User: The target is a cytochrome c from Sphingobium, and the binder is a 71-residue minibinder.

Target sequence: MKNIALVAICLPLILTACQKHSAHAGGTEVRSGVLHEAMKDVVAPQAQILWDVSNRGMNDEGAPDGSRLTDEDWAKIIAAGASLEAKATELAETKKIVVARPGETIQDQENPGASTPQQVQAFIDKDPESFSAMAQALAQSGKEFSEAAKQRDAVKLAALSGALDQVCEDCHLRYWYPQQATPQ

Starting binder: MSLVKYQELLKEAEKRVEKSNESELEKRKLFRKIFDLLRFVYLNIHAIVPEKKMKKFEKKFNKLMKKVRKV

Structure prediction before any mutation:
Amino acid sequence: MKNIALVAICLPLILTACQKHSAHAGGTEVRSGVLHEAMKDVVAPQAQILWDVSNRGMNDEGAPDGSRLTDEDWAKIIAAGASLEAKATELAETKKIVVARPGETIQDQENPGASTPQQVQAFIDKDPESFSAMAQALAQSGKEFSEAAKQRDAVKLAALSGALDQVCEDCHLRYWYPQQATPQ
Amino acid sequence: MSLVKYQELLKEAEKRVEKSNESELEKRKLFRKIFDLLRFVYLNIHAIVPEKKMKKFEKKFNKLMKKVRKV
């Protein structure tokens, strides 16, 4: 009876601990080696958080006002900045970027002024070091957001919010819209 | 209209507001609206945008352009 009771108690505790540890330790990192999915599933949602929270830190005259941000707001920026940094670093360190799986589509791909997934792939493959440098700029942006939020620096937060627009636009103009003036 | 075309028109609107005689406060209000719409493009070019979301964006765009044409 003692041996059966000890085994039964140990089994539930072991299983609970293993399940909790395995679920937490096995918590899936985003398995995106596919660029358009990394942009859609991680980069875009994190950038949205950074912009939305940064906007709350602006007064009605458009000047930074950190008193408008709660502790939760600062924590959201720290987390979103770190997630953006991690994903962008992964992209910068990927030797062979895959833009899309076969059959996957992106917005505007049938518009003559926008790139297809295959054209984006070709542009990156032609100069992978330039893509990596742009991904590093995005990673640096995420890092600086987290650092500014740790210091509760609303002035820096506002500057970083505007700079993120430029980081996004530069990459998209190079790869998604390289022919901006192309007639419709 | 494609997101690429919206992006081009929003950049043109930004230049028009910058060159306008509006006060700095009014320019900042218009720039905020322009930047919010440009961010929609950056966030959504990576995948197909649902029609309902696109129509909401287009309504905001048209409302903004009415204001920008008057500056």

Where do they meet?

Advisor: The site is largely helical, including target Trp51, Asp165, Glu169 and His172, with a loop supplying Gln107 and Asp108. The binder meets it with its N-terminus, its first two helices and the loop after helix 2. All structures and outcomes here are model predictions, untested by experiment. Each design is compared with the baseline, the best design so far.

User: Is binding better after R39P in the binder, or not?

Advisor: It's predicted to be far worse. Binder Arg39, in helix 2, lies against target Trp51 and forms a salt bridge with Asp165. The proline design has no reliable modelled placement, so its contacts can't be read. Proline lacks both the charge and a backbone NH, and probably disturbs the helix.

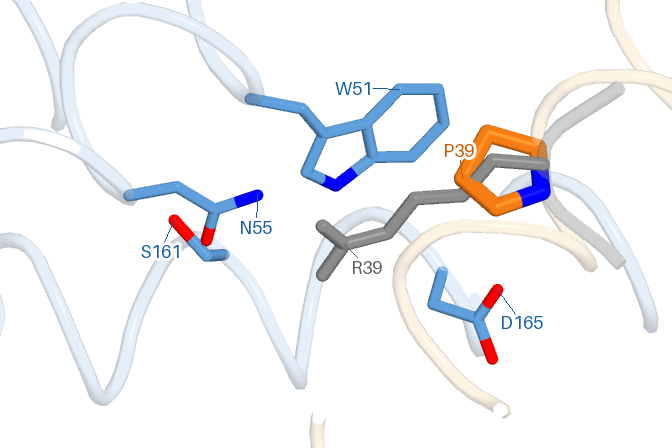
R39P near target Trp51 and Asp165, with the old side chain gray, the new one orange and target residues blue. Only one of the repeated predictions is pictured each time, with dashes for its possible hydrogen bonds; the text follows the consensus of the predictions, so the two can differ.

User: Explain what L3F does to binding.

Advisor: It impairs predicted binding. In helix 1, either side chain touches target Gln107 while the backbone hydrogen-bonds to Asp108. Among other shifts, however, binder Ser2 loses its hydrogen bond to target Asn111, and binder Val4 stops packing against target Asp108. The bulkier ring may unsettle its neighbours.

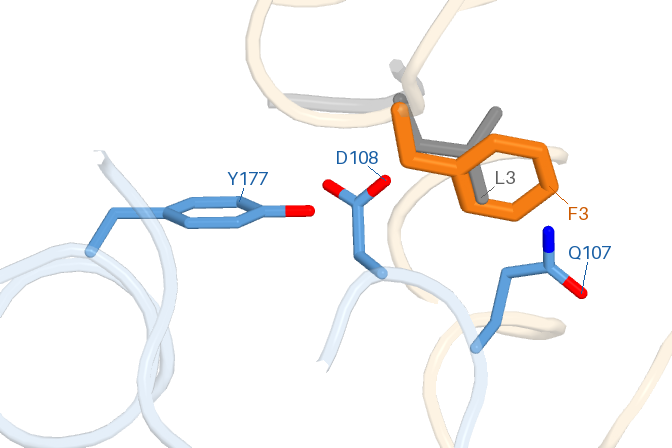
L3F beside target Gln107, Asp108 and Tyr177.

User: Give a verdict on L43Y: tighter, looser, or the same?

Advisor: Looser, as modelled. Binder Leu43, in helix 2, nestles against target Ala44, Gln48 and Trp51. Tyrosine trades Gln48 for target Ala47 and Cys168. Binder Phe35 gains contacts, but binder Arg39 and Tyr42 lose their packing against target Asp165, suggesting that the ring crowds this patch.

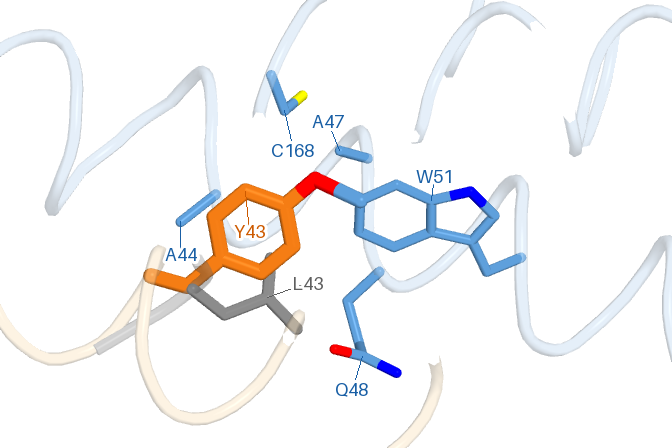
L43Y among target Ala44, Ala47, Gln48, Trp51 and Cys168.

User: Tell me whether R32A affects binding.

Advisor: It seems to: predicted binding weakens. Binder Arg32 reaches from helix 2 to hydrogen-bond with target Asn55, whereas the short alanine makes no lasting contact. A new backbone hydrogen bond between binder Ala47 and target Gln107 apparently doesn't compensate.

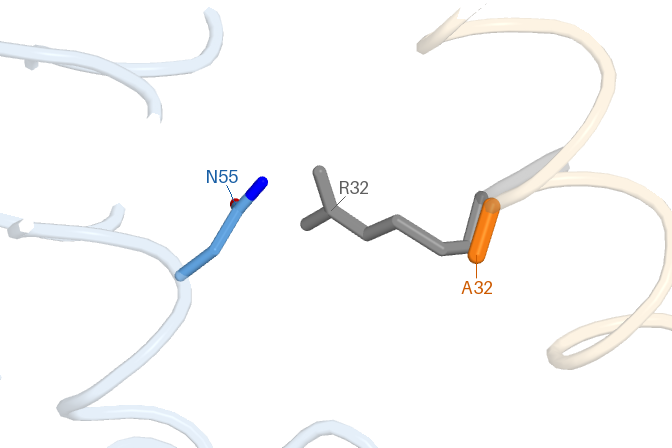
R32A with target Asn55.

User: Evaluate V41A: better binder, worse binder, or equivalent?

Advisor: A worse binder, by prediction. Binder Val41, in helix 2, only grazes target Tyr177, and alanine has no stable contact. That hardly explains the result, though valine might help support the binder's own fold.

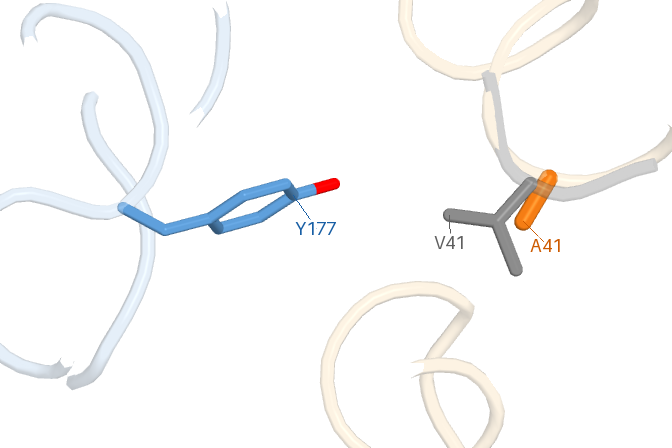
V41A near target Tyr177.

User: Is binding better after E8L, or not?

Advisor: Not better; it's predicted to be about unchanged. Glutamate and leucine at this helix 1 position both rest against target Gln180, so the charge seems dispensable. The starting design remains the baseline.

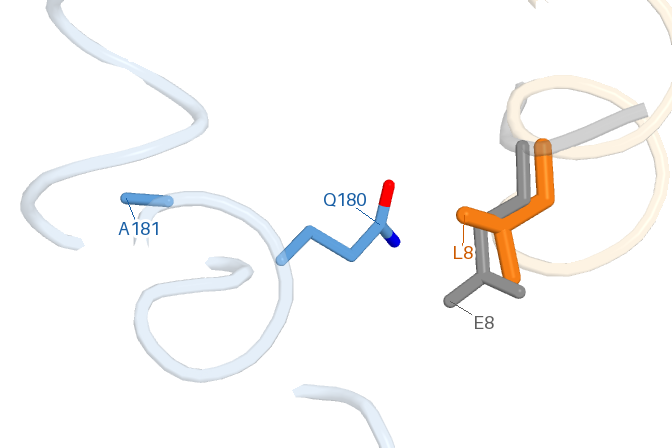
E8L beside target Gln180 and Ala181.

User: Explain what L3Y does to binding.

Advisor: It's expected to impair binding. Tyrosine keeps leucine's contacts and also presses against target Asp108. But binder Val4 and Ile45 lose their packing there, and binder Val49 loses its backbone hydrogen bond to target Gln107. As with phenylalanine, a ring seems to disturb how other residues hold the target loop.

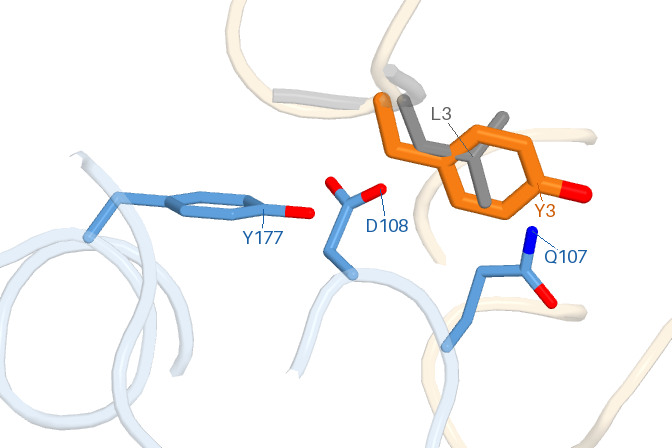
L3Y with target Gln107, Asp108 and Tyr177.

User: Give a verdict on I45Q: tighter, looser, or the same?

Advisor: Much looser, in the prediction. Binder Ile45, in the loop after helix 2, fits among target Gln107, Asp108, His172, Trp176 and Tyr177. Glutamine hydrogen-bonds to His172 and, backbone to backbone, to Gln107, but keeps packing only against His172. This largely aromatic pocket probably needs a hydrophobic side chain more than added hydrogen bonds.

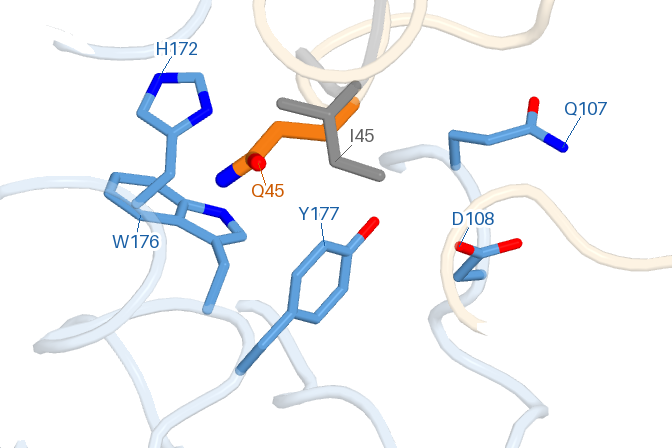
I45Q among target Gln107, His172, Trp176 and Tyr177.

User: Tell me whether R39K affects binding.

Advisor: It seems to: modelled binding weakens greatly. Lysine still touches target Trp51 and forms the salt bridge to Asp165, but neither it nor binder Tyr42 keeps its packing against Asp165. Binder Arg28 also loses its hydrogen bond to the backbone of target Glu61. Charge alone appears insufficient, and arginine's broad, flat guanidinium group may be what fits.

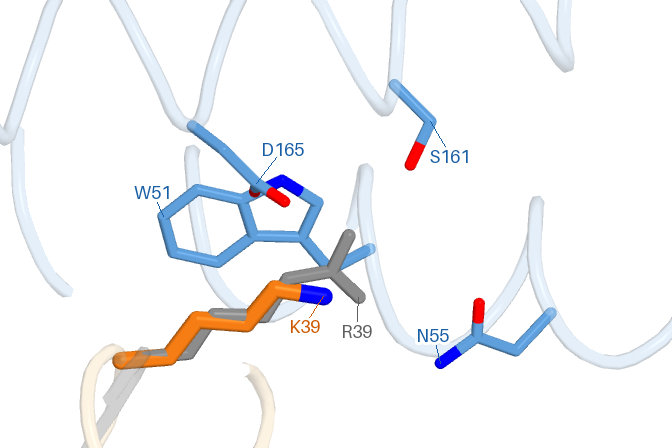
R39K beside target Trp51 and Asp165.

User: Evaluate I48P: better binder, worse binder, or equivalent?

Advisor: A better binder, as computed. Binder Ile48, in the loop, only brushes target Thr105, Ile106 and Gln107, while proline settles against Thr105 and Ile106. Its ring also restricts the backbone, which may hold the loop in a suitable shape. I48P is carried forward into the baseline.

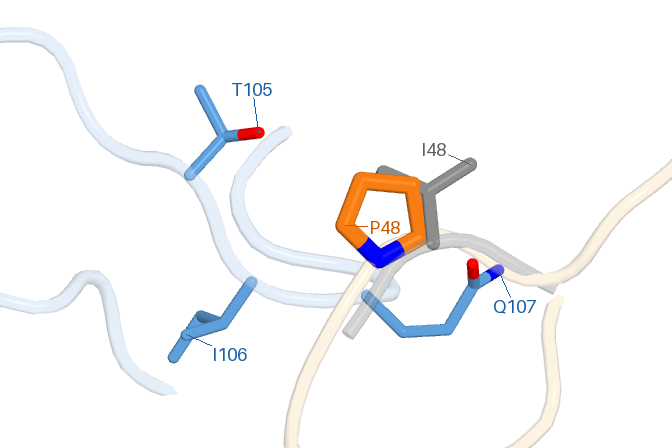
I48P alongside target Thr105, Ile106 and Gln107.

User: Is binding better after A47E, or not?

Advisor: No, it's predicted to be worse. Binder Ala47, in the same loop, rests against target Lys40. Glutamate keeps that contact but forms no salt bridge, despite the opposite charges, and binder Gln7 loses its hydrogen bond to target Gln180. The spot may be too confined for a larger, charged group.

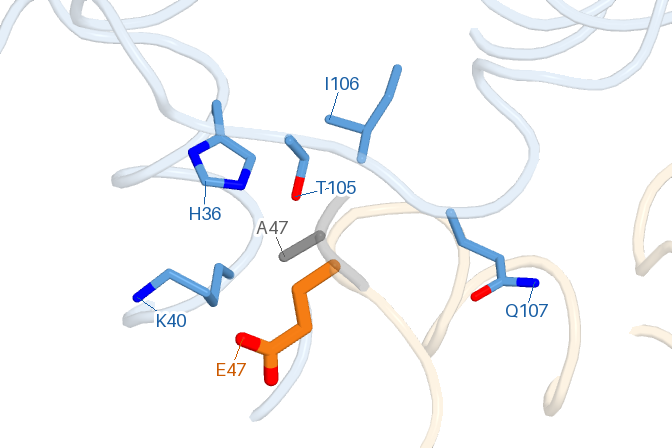
A47E near target His36, Lys40 and Gln107.

User: Explain what A47F does to binding.

Advisor: It severely impairs predicted binding. Phenylalanine retains alanine's contact with target Lys40 and adds His36, so the contacts alone don't explain the drop. Together with the glutamate result, it suggests there is little room for bulk here.

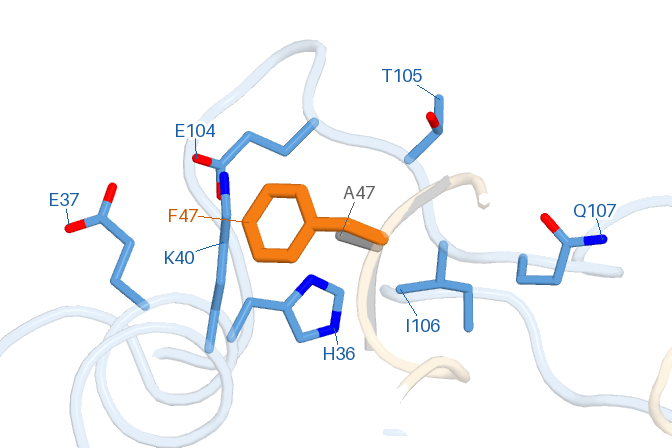
A47F with target His36, Lys40 and Gln107.

User: Give a verdict on Q7H: tighter, looser, or the same?

Advisor: Tighter, by prediction. In the baseline, binder Gln7 in helix 1 touches target Tyr177 and hydrogen-bonds to Gln180. Histidine keeps both and adds packing and a hydrogen bond with target Glu169. Its ring offers a flat face and polar nitrogens, which plausibly suit these mixed surroundings. Q7H joins I48P in the baseline.

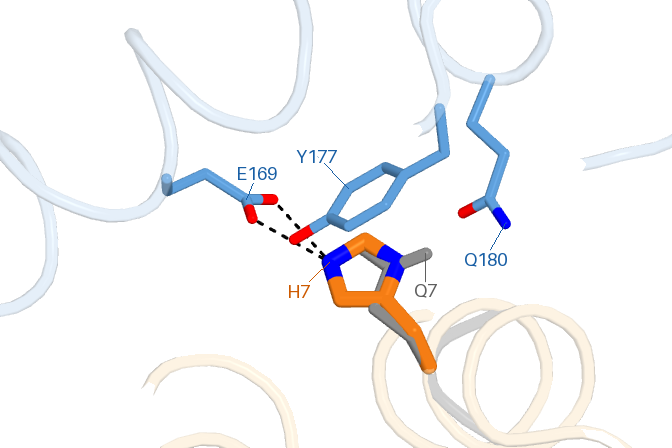
Q7H among target Glu169, Tyr177 and Gln180.

User: Tell me whether R28H affects binding.

Advisor: It doesn't appear to in the predictions. In this baseline, binder Arg28 in helix 2 only skims target Glu61. Histidine lies against target Glu61 and Gly62 and hydrogen-bonds to the Gly62 backbone. These contacts seem to add little, and the change isn't kept.

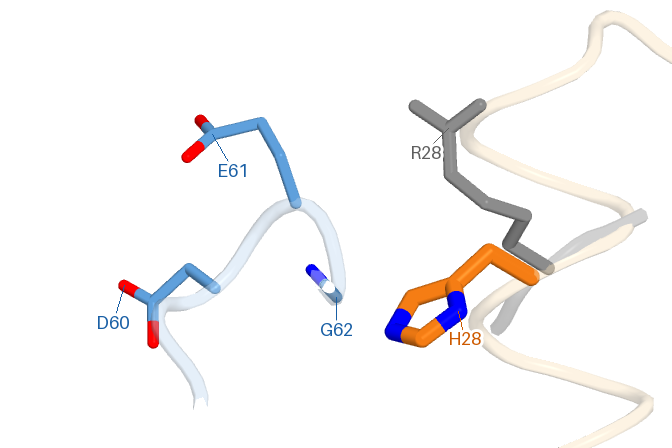
R28H beside target Asp60, Glu61 and Gly62.

User: Evaluate R39S: better binder, worse binder, or equivalent?

Advisor: A worse binder, as modelled. Serine still touches target Trp51 but loses arginine's packing and salt bridge with Asp165. Lysine keeps that bridge and still falls far below its own baseline, so the likely requirement is arginine's particular shape and bonding geometry.

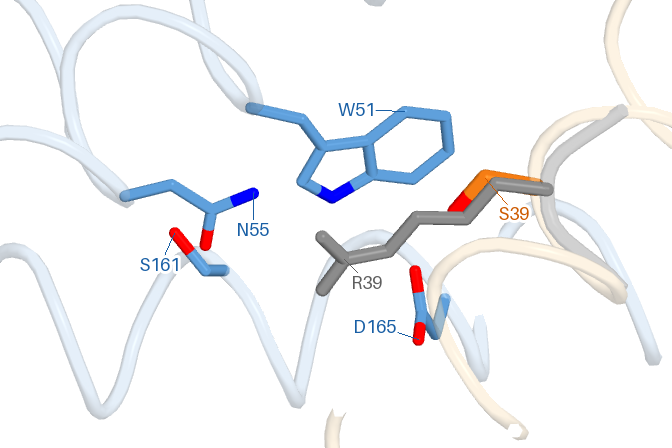
R39S near target Trp51 and Asp165.

User: Is binding better after Y42H, or not?

Advisor: Not better; computed binding is about the same. Binder Tyr42, in helix 2, covers target Asp165, Cys168, Glu169 and His172 and hydrogen-bonds to Glu169. Histidine gives up Asp165 and bonds to His172 instead. Binder His7 gains a hydrogen bond to target Tyr177, while binder Lys11 loses its salt bridge to target Glu169. These shifts may cancel, and tyrosine stays.

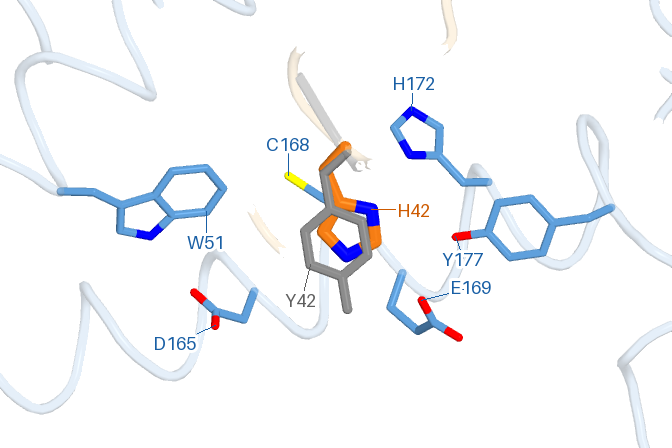
Y42H among target Asp165, Cys168, Glu169 and His172.

User: Explain what L43M does to binding.

Advisor: It leaves predicted binding essentially unchanged. Methionine keeps leucine's contacts with target Ala44 and Trp51 but drops Gln48. A flexible hydrophobic chain seems to fit where tyrosine's ring fits poorly. The baseline keeps leucine.

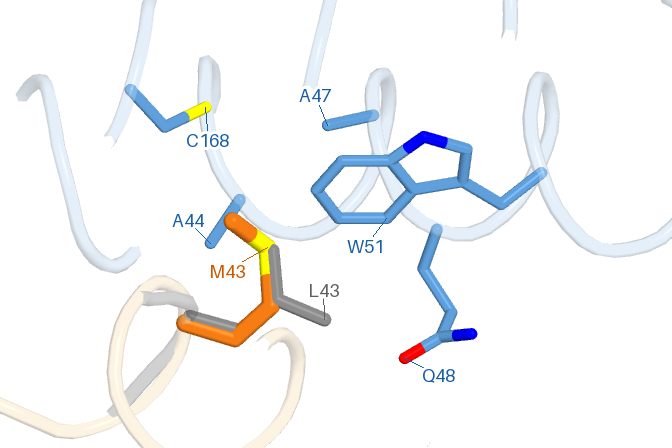
L43M beside target Ala44, Gln48 and Trp51.

User: Give a verdict on E8R: tighter, looser, or the same?

Advisor: About the same, by prediction. Binder Glu8 has only a glancing contact with target Gln180 in this baseline, as does arginine. With negative, hydrophobic and positive side chains faring alike, the position seems to contribute little. The change isn't kept.

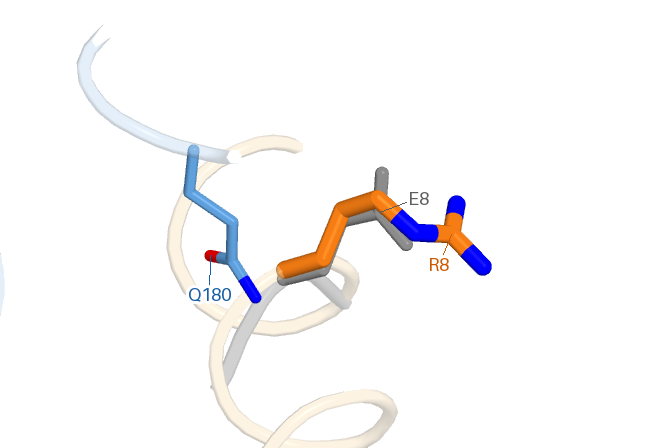
E8R with target Gln180.

User: Which design is best overall?

Advisor: The one carrying I48P and Q7H. It is predicted to bind far better than the start, and its interface is modelled with confidence.

Final binder: MSLVKYHELLKEAEKRVEKSNESELEKRKLFRKIFDLLRFVYLNIHAPVPEKKMKKFEKKFNKLMKKVRKV

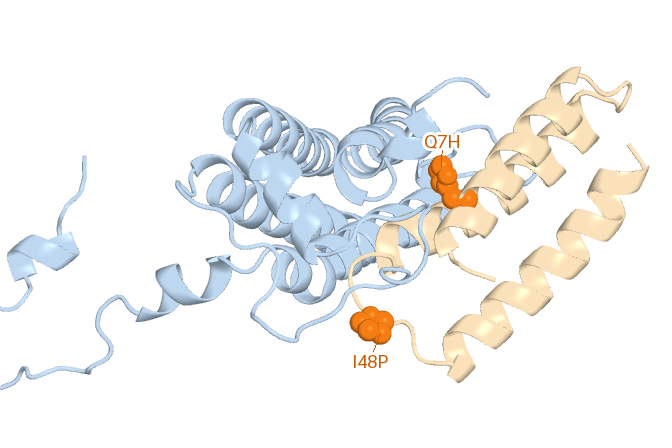
The whole final complex, with the target pale blue, the binder pale orange and the side chains changed by Q7H and I48P as orange spheres.

User: What does this target want from a binder?

Advisor: On binder helix 2, the predictions favor arginine at 39 against target Trp51 and Asp165, with leucine or methionine at 43 against target Ala44 and Trp51. Binder position 42 accepts tyrosine or histidine, both rings that can hydrogen-bond. Binder Arg32 and Val41 each fare better than alanine.

In the binder's loop, they favor hydrophobic isoleucine at 45 beside target His172 and Trp176, small alanine at 47 against target Lys40, and proline at 48 against target Thr105 and Ile106. On helix 1, they favor leucine at 3 by target Gln107 and histidine at 7, linking target Glu169, Tyr177 and Gln180. Binder positions 8 and 28 tolerate the substitutions tried.

The predictions argue against replacing binder Arg39, even with lysine, and against phenylalanine or tyrosine at 3, tyrosine at 43, polar glutamine at 45 or larger side chains at 47. At these positions, a close fit seems to matter more than extra contacts.